Q: An asparagine at the end of a helix sits between both antibody chains at this site. What are the molecules?

A: The target is an integrase zinc-binding domain-containing protein from Paragonimus skrjabini miyazakii, possibly just one domain of it, and the binder is an antibody Fv. All structures and binding outcomes here come from computation, and none is measured.

Q: Here is the target: MEKLEEQIRNGWPDNARQVSEIIRPYFKVRDELTIDSGLVFRGERLVIPRAARKLTMQEVHRSHLGVGSCTRCAKNTVYWPGMTSHIKGFVSTCTVCKQYKTRQPNELLRNEHHPQMIASM

And the starting binder: VH: QVQLVQSGAEVKKPGSSVKVSCKASGGTFRNGAISWVRQAPGQGLEWMGGIILIRGTANYAQKFQGRVTITADESTSTAYMELSSLRSEDTAVYYCARPRGLQPTGTIDVWGQGTTVTVSS VL: QSVLTQPPSVSEAPRQRVTISCSGSSSNIGSDSVNWYQQLPGKAPKLLIYYNNQRHSGVSDRFSGSKSGTSASLAISGLQSEDEADYYCAAYDDSLDAAVFGGGTQLTVL

Structure prediction before any mutation:
Amino acid sequence: MEKLEEQIRNGWPDNARQVSEIIRPYFKVRDELTIDSGLVFRGERLVIPRAARKLTMQEVHRSHLGVGSCTRCAKNTVYWPGMTSHIKGFVSTCTVCKQYKTRQPNELLRNEHHPQMIASM
Amino acid sequence: QVQLVQSGAEVKKPGSSVKVSCKASGGTFRNGAISWVRQAPGQGLEWMGGIILIRGTANYAQKFQGRVTITADESTSTAYMELSSLRSEDTAVYYCARPRGLQPTGTIDVWGQGTTVTVSS
Amino acid sequence: QSVLTQPPSVSEAPRQRVTISCSGSSSNIGSDSVNWYQQLPGKAPKLLIYYNNQRHSGVSDRFSGSKSGTSASLAISGLQSEDEADYYCAAYDDSLDAAVFGGGTQLTVL
């Protein structure tokens, strides 16, 4: 983040290859990058440094929704290069989501003739 | 390619206010920032503050907080700096400046011609 | 009482080399880049060097910049009478959240 902020204050060169390798992934959005109160923004979206991306993905996925829902949520509030791919990977490897996907819904269906369900309705 | 043309010299009494205009031409106004720097007679350069044009947010040096207001009008490509409660020590040349990037705290690429403000009784 | 410290004046003979120092702290030069401005008598400043050592478009290669730790230096080789000016270093200061300038150095070519 400090190197990105330094680049933002100095302005951007015409070609991405003239930018350091660490910052180069930000080049395509350079015209939207600002610093406000010590934080980097892409327009209104907060730019998340590498060290905070996992925690941010955990917060975006706290309701264990699918990739589409998580991506829509993140795009309204945060940004980092490759964010959509990182969210896809995070959701695909979520152990809670894998546990729910491998759950046997037939266990619930085996009990669908519960007399208690009809009486208590 | 951007040019900055400032309003003319002003003579003010202590306790009054001054509003200096800065018209930008030869480039995209919104895709940048405007900084304000002053220089008292025989003295060095002093950063006063600036505005991030794409966000519409202004930042001020602590010394001027509460007395300076920096605004912009995109429709006329003009930025303004208003300094209130003038004192004799506010006598200076006031420059507007265009940073290379989007940050008013960043490297300055283009300077206006300066506006002399004289505060005397 | 500038945040960045520069010598008030330097002088050197024509065609010689001069350096102008700029001393700061970890909150400015130590953590961010330095830029340099030239102010000819009666004129607005103009950018010479940014990003520590990058020359602005149209600036002679006789001007060069460097940074080490919390200090920076502007060097001018092959001095000419038209180099007589005030020179300012500048940087972002993260503790003040502001751009800061040196006090300026008046260069005289003898």
């Amino acid at each position: 983040m400090e190197k990105l902020e330094e680049q933002i204050r100095n302005g951007w060169p015409d070609n991405a290859r003239q930018v350091s390798e660490i910052i180069r992934p930000y080049f395509k959005v350079r015209d939207e990058l600002t610093i406000d109160s010590g934080l980097v923004f892409r327009g209104e979206r907060l730019v998340i440094p590498r060290a905070a991306r996992k925690l941010t993905m955990q917060e975006v996925h706290r309701s264990h929704l699918g990739v589409g829902s998580c991506t829509r949520c993140a795009k309204n509030t945060v940004y980092w290069p490759g964010m959509t791919s990182h969210i896809k990977g995070f959701v695909s490897t979520c152990t809670v989501c894998k546990q729910y996907k491998t759950r046997q819904p037939n266990e619930l269906l085996r009990n669908e003739h519960h007399p208690q369900m009809i009486a208590s309705m | 390619q951007v040019q900055l043309v400032q309003s003319g010299a002003e003579v003010k009494k202590p306790g009054s206010s001054v509003k200096v205009s800065c018209k930008a031409s030869g480039g995209t106004f919104r895709n940048g920032a405007i900084s304000w720097v002053r220089q008292a007679p025989g003295q060095g350069l002093e950063w006063m503050g600036g505005i991030i044009l794409i966000r519409g947010t202004a930042n001020y040096a602590q010394k001027f907080q509460g007395r300076v207001t920096i605004t912009a009008d995109e429709s006329t490509s003009t930025a303004y700096m208003e300094l209130s409660s003038l004192r004799s020590e506010d006598t200076a040349v006031y420059y507007c400046a265009r940073p290379r990037g989007l940050q008013p705290t960043g490297t300055i690429d283009v300077w206006g011609q300066g506006t002399t403000v004289t505060v005397s009784s | 009482q500038s945040v960045l410290t520069q010598p008030p004046s330097v002088s050197e003979a024509p065609r010689q080399r001069v350096t102008i120092s700029c001393s700061g702290s970890s909150s400015n030069i130590g953590s961010d880049s330095v830029n340099w401005y030239q102010q000819l008598p009666g004129k607005a400043p103009k950018l010479l060097i940014y990003y520590n050592n990058q020359r602005h478009s149209g600036v002679s290669d006789r001007f060069s910049g460097s940074k080490s730790g919390t200090s920076a230096s502007l060097a001018i080789s092959g001095l000419q009478s038209e180099d007589e000016a005030d020179y300012y270093c500048a940087a972002y200061d993260d503790s003040l959240d502001a751009a800061v300038f040196g006090g300026g150095t008046q260069l005289t070519v003898l």

How do they meet?

A: Numbering sequentially along each chain, that asparagine is target N10. The light-chain loops face its helix, CDR-H2 lies over the strands around target T34, and CDR-H3 reaches both. This design is the baseline until another beats it.

Q: Is predicted binding tighter or looser after heavy-chain G106S?

A: Much looser. The CDR-H3 glycine only grazes target R9, and with serine the complex cannot be modelled reliably. The loop may need glycine's small size or backbone freedom.

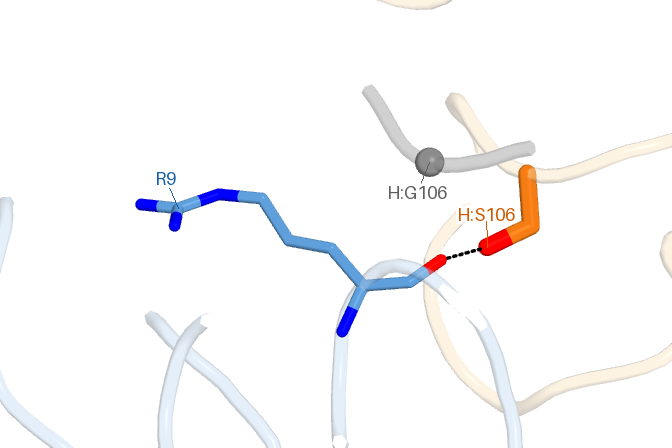
Heavy-chain G106S near target R9, with the old side chain gray, the new one orange and the target blue. Throughout, dashed lines are the polar contacts of just the one model drawn; a bond that most other predictions lack is treated as absent in the text.

Q: Say whether light-chain S33R raises predicted binding.

A: It doesn't; it lowers it sharply. This CDR-L1 serine hydrogen-bonds to target N10 and, through its backbone, to E6. Arginine might seem to suit that glutamate, but its placement is uncertain, perhaps because it is too long.

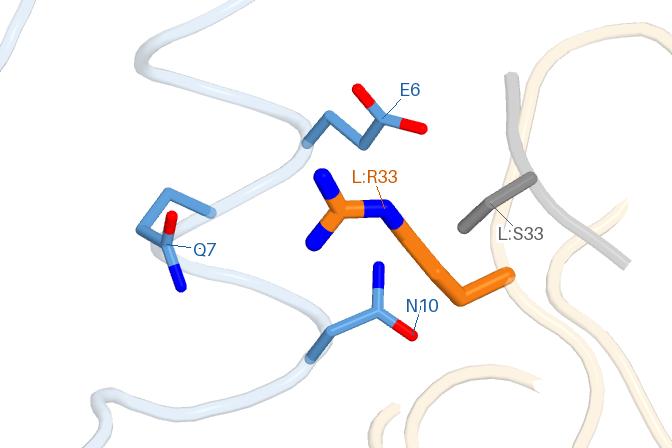
Light-chain S33R with target E6, Q7 and N10.

Q: Does heavy-chain R55F/R100L reduce the modelled affinity?

A: Yes, greatly, leaving no dependable structure. Heavy-chain R55 in CDR-H2 forms salt bridges with target D36 and E44, while heavy-chain R100 in CDR-H3 hydrogen-bonds to the target N10 backbone. Hydrophobic side chains can do neither, though either replacement could be responsible.

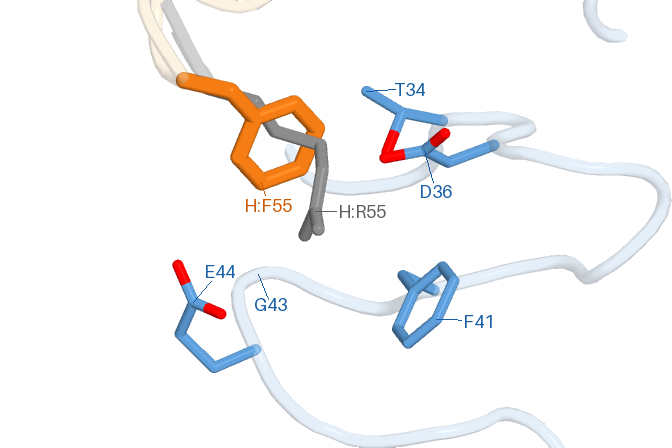
Heavy-chain R55F, laid onto the earlier pose, with target T34, D36, F41, G43 and E44.

Q: Tighter or looser after heavy-chain G106Y?

A: Far looser, by prediction, with the binding arrangement unresolved. A large ring fares like the small serine, suggesting that this spot beside target R9 tolerates little beyond glycine.

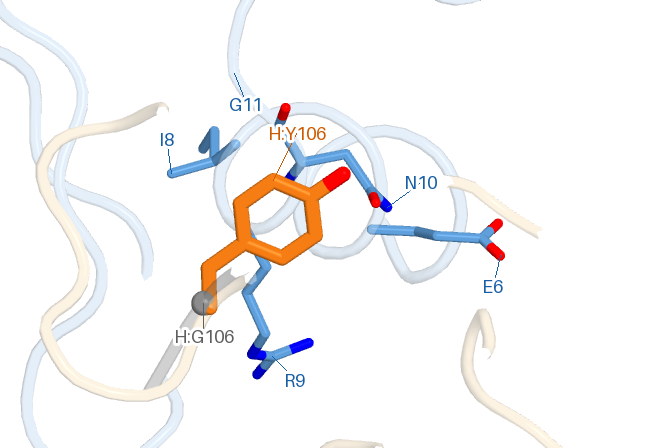
Heavy-chain G106Y, laid onto the earlier pose, near target I8, R9 and N10.

Q: Say whether heavy-chain T57I/G106E raises binding.

A: It doesn't; predicted binding drops steeply. The original residues only brush target D36 and R9, respectively. Glutamate could in principle pair with that arginine, but no trustworthy complex emerges. Losing glycine is a plausible cause, though the CDR-H2 replacement may contribute.

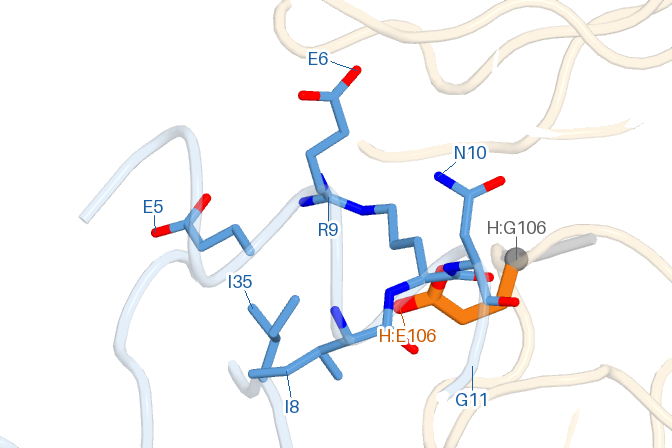
Heavy-chain G106E, laid onto the earlier pose, near target E6, R9 and N10.

Q: Does heavy-chain Q103M with light-chain D32N/N52Y reduce affinity?

A: Yes, the prediction is weaker. Methionine keeps the glutamine's contacts with target I8, T34 and I35 but loses R9. Light-chain N32 trades a salt bridge with target R9 for a hydrogen bond to N10, and light-chain Y52 finds no lasting partner. Heavy-chain R100 also lets go of target N10. These losses may outweigh the relief of removing a negative charge near target E6.

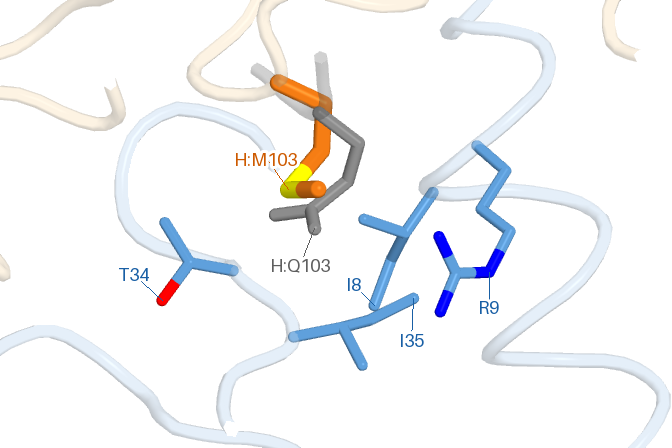
Heavy-chain Q103M with target I8, R9, T34 and I35.

Q: Tighter or looser after light-chain S33D?

A: Much looser in the model, which cannot place the binder with confidence. Aspartate would put a negative charge where serine meets target E6, so repulsion is a reasonable guess.

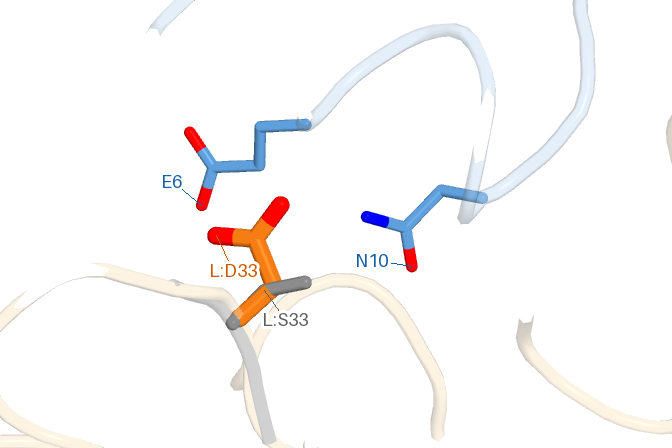
Light-chain S33D, laid onto the earlier pose, with target E6 and N10.

Q: Say whether heavy-chain T105Q/G106F with light-chain S33G raises binding.

A: It doesn't; computed binding falls a long way. Both heavy-chain positions originally skim target R9, and light-chain G33 has no side chain to offer target N10. Without a reliable structure, these effects cannot be separated.

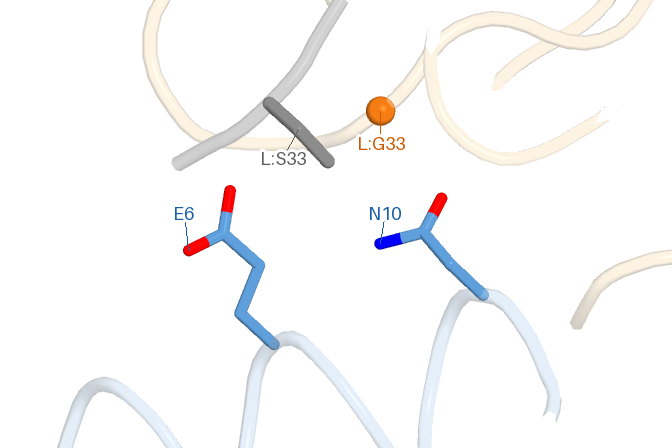
Light-chain S33G with target E6 and N10.

Q: Does heavy-chain Q103R with light-chain Y51I/Y92F reduce predicted affinity?

A: Yes, severely, and the new contacts are unknown. Heavy-chain Q103 and light-chain Y92 both lie against target R9, while light-chain Y51 covers target E6, Q7 and N10. A positive charge beside R9 could hurt, as could losing that covering ring.

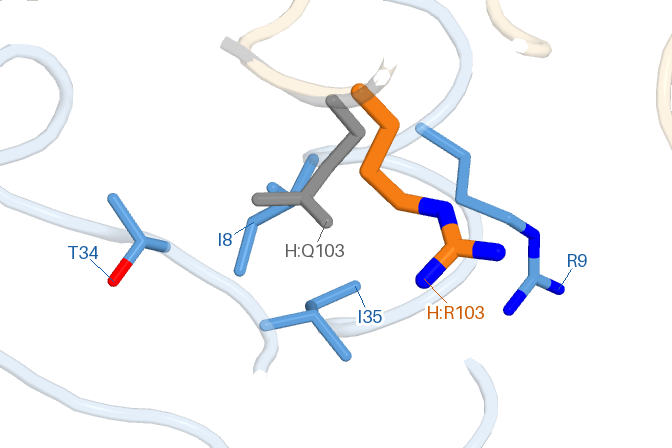
Heavy-chain Q103R with target I8, R9, T34 and I35.

Q: Tighter or looser after heavy-chain I54L/L102N?

A: Tighter, as predicted, and this becomes the baseline. Heavy-chain L54 settles against target E32 and T34, where isoleucine made only slight contact. Heavy-chain N102 exchanges leucine's packing along target D31 to T34 for a hydrogen bond to the L33 backbone. An amide plausibly suits this polar stretch, but neither replacement can take sole credit.

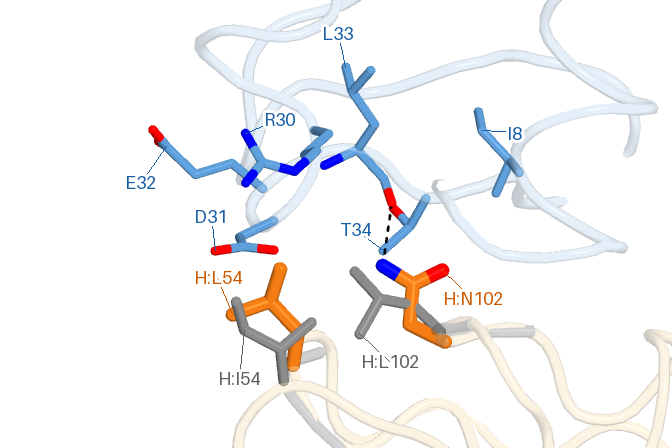
Heavy-chain L102N and I54L with target D31, E32, L33 and T34.

Q: Say whether heavy-chain R100L/N102D with light-chain Y92F raises binding.

A: It doesn't; the prediction is far weaker. Heavy-chain L100 still touches target N10 but loses its hydrogen bond. Heavy-chain D102 rests on target T34 without bonding to L33, possibly because aspartate lacks the amide's donor group. Light-chain F92 keeps the contact with target R9.

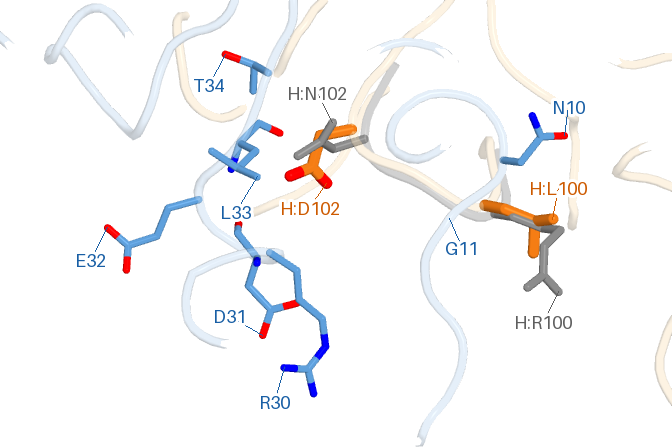
Heavy-chain N102D and R100L with target N10, G11, L33 and T34.

Q: Does heavy-chain R100Y with light-chain D32S reduce affinity?

A: Yes, computed affinity falls heavily. The tyrosine loses hold of target N10, and the serine gives up the salt bridge with target R9. Heavy-chain T107 also loses hydrogen bonds to both. A new bond from light-chain Y92 to target R9 apparently cannot compensate.

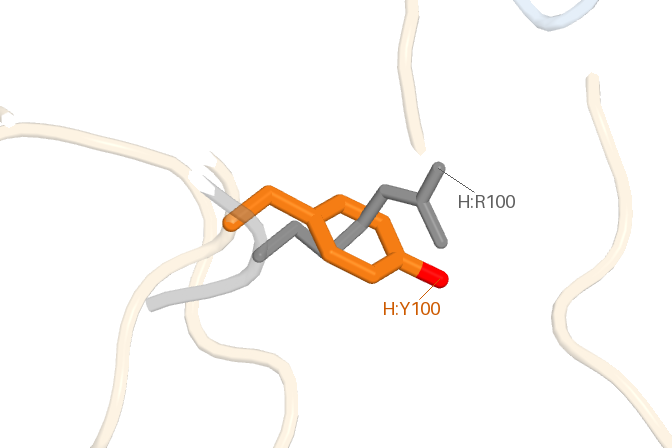
Heavy-chain R100Y, with the old binder laid onto the new pose and no target residue close enough to draw.

Q: Tighter or looser after heavy-chain I52L/N102D with light-chain S33I?

A: Far looser by prediction, with no credible arrangement to inspect. The replacements disturb heavy-chain contacts with target T34 and L33 and light-chain hydrogen bonds to target E6 and N10. This design cannot show which matters.

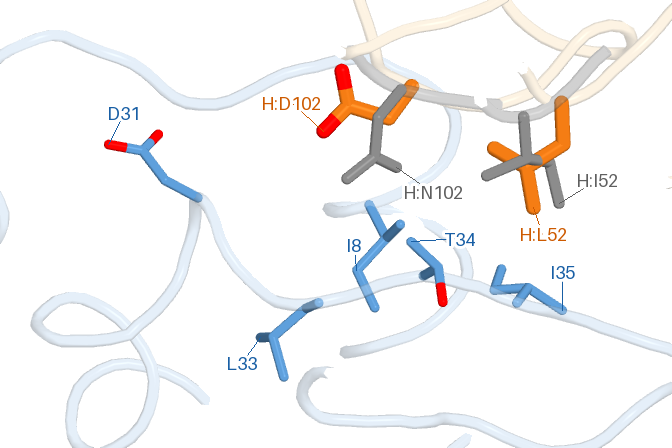
Heavy-chain N102D and I52L with target I8, D31, L33 and T34.

Q: Say whether heavy-chain R55Y/R100S with light-chain Y51N raises binding.

A: It doesn't; expected binding is much lower, and the structure is uncertain. The charge pairing with target D36 and E44 is removed, and two side chains around target N10 shrink. Any of these could be costly.

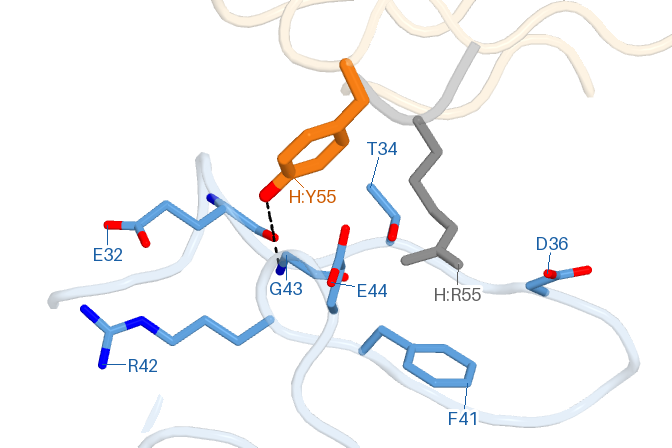
Heavy-chain R55Y with target T34, D36, F41 and E44.

Q: Does light-chain S33I alone reduce predicted affinity?

A: No, it raises it, giving a new baseline. Isoleucine drops serine's hydrogen bonds and nestles against target E6 and N10. Heavy-chain N102 gains bonds to the target I8 and R30 backbones, although light-chain Y51 loses some packing. A compact, uncharged side chain seems to suit this helix face, and the earlier loss with S33I probably reflects its companion replacements.

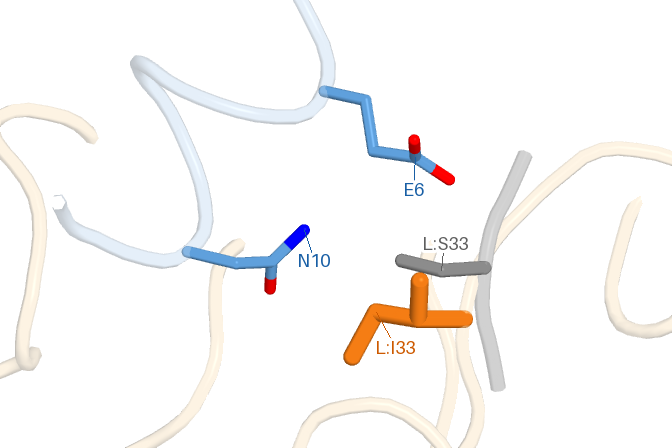
Light-chain S33I with target E6 and N10.

Q: Tighter or looser after heavy-chain R55A/T57L?

A: Much looser in the prediction, with no settled geometry. Alanine cannot replace arginine's salt bridges to target D36 and E44 or its bond to the G43 backbone. That seems likelier to matter than threonine's glancing contact with D36, though neither replacement is tested alone.

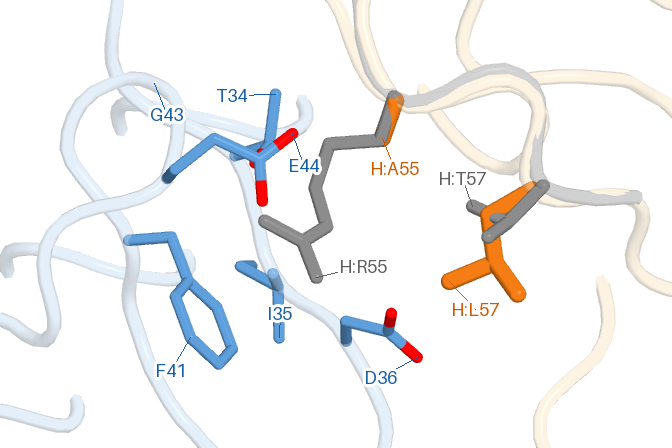
Heavy-chain R55A and T57L, laid onto the earlier pose, with target D36, F41, G43 and E44.

Q: Say whether heavy-chain N31Y/P99G with light-chain D94S raises predicted binding.

A: It does, and all three are kept. In CDR-H1, tyrosine swaps a hydrogen bond to the target D31 backbone for packing across D31 and E32. The other two positions make no steady contact before or after. Heavy-chain R100 gains a bond to the target G11 backbone, perhaps helped by a more flexible neighbor, but the credit cannot be divided.

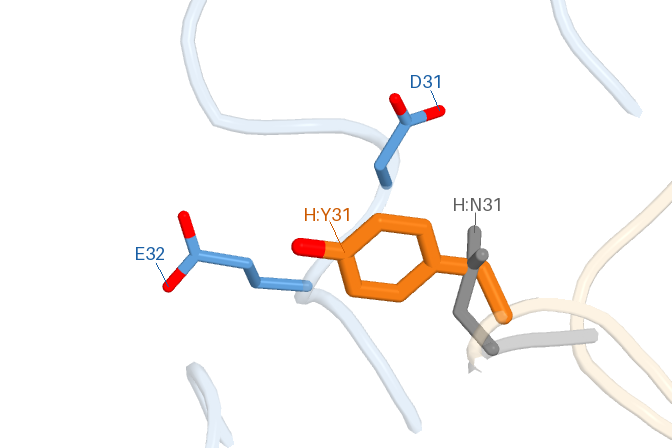
Heavy-chain N31Y with target D31 and E32.

Q: Which design is best overall?

A: That one, with heavy-chain N31Y/I54L/P99G/L102N and light-chain S33I/D94S. Its interface is confidently modelled, and its predicted binding far exceeds the start's.

Its sequence is: VH: QVQLVQSGAEVKKPGSSVKVSCKASGGTFRYGAISWVRQAPGQGLEWMGGIILLRGTANYAQKFQGRVTITADESTSTAYMELSSLRSEDTAVYYCARGRGNQPTGTIDVWGQGTTVTVSS VL: QSVLTQPPSVSEAPRQRVTISCSGSSSNIGSDIVNWYQQLPGKAPKLLIYYNNQRHSGVSDRFSGSKSGTSASLAISGLQSEDEADYYCAAYDSSLDAAVFGGGTQLTVL

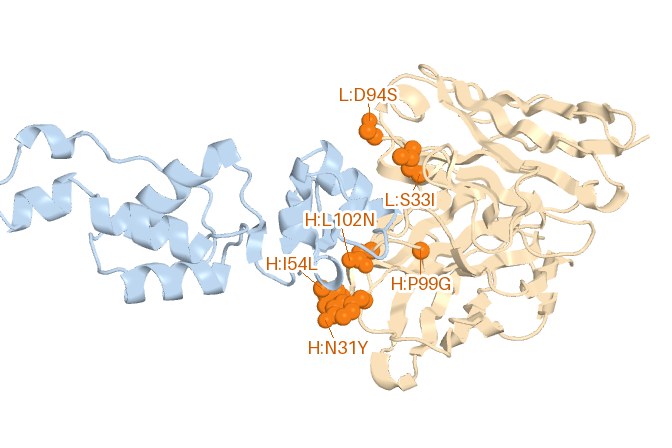
The final complex, target pale blue and binder pale orange, with side chains that differ from the start as orange spheres.

Q: What does this target want from a binder?

A: The predictions favor arginine at heavy-chain 55 for target D36 and E44, and at heavy-chain 100 for the target backbone from N10 to W12. They favor neutral amides at heavy-chain 102 and 103, bonding to the target backbone between helix and strand, and heavy-chain T107 bonding to target N10. Heavy-chain Y31, I52 and L54 supply packing across target D31, E32 and T34. Along the helix, light-chain I33 and Y51 flank target N10, while light-chain D32 and Y92 hold target R9.

They disfavor replacing heavy-chain G106 or putting either charge at light-chain 33. Removing either heavy-chain arginine or placing aspartate at heavy-chain 102 also looks costly, though that evidence comes only from combined replacements.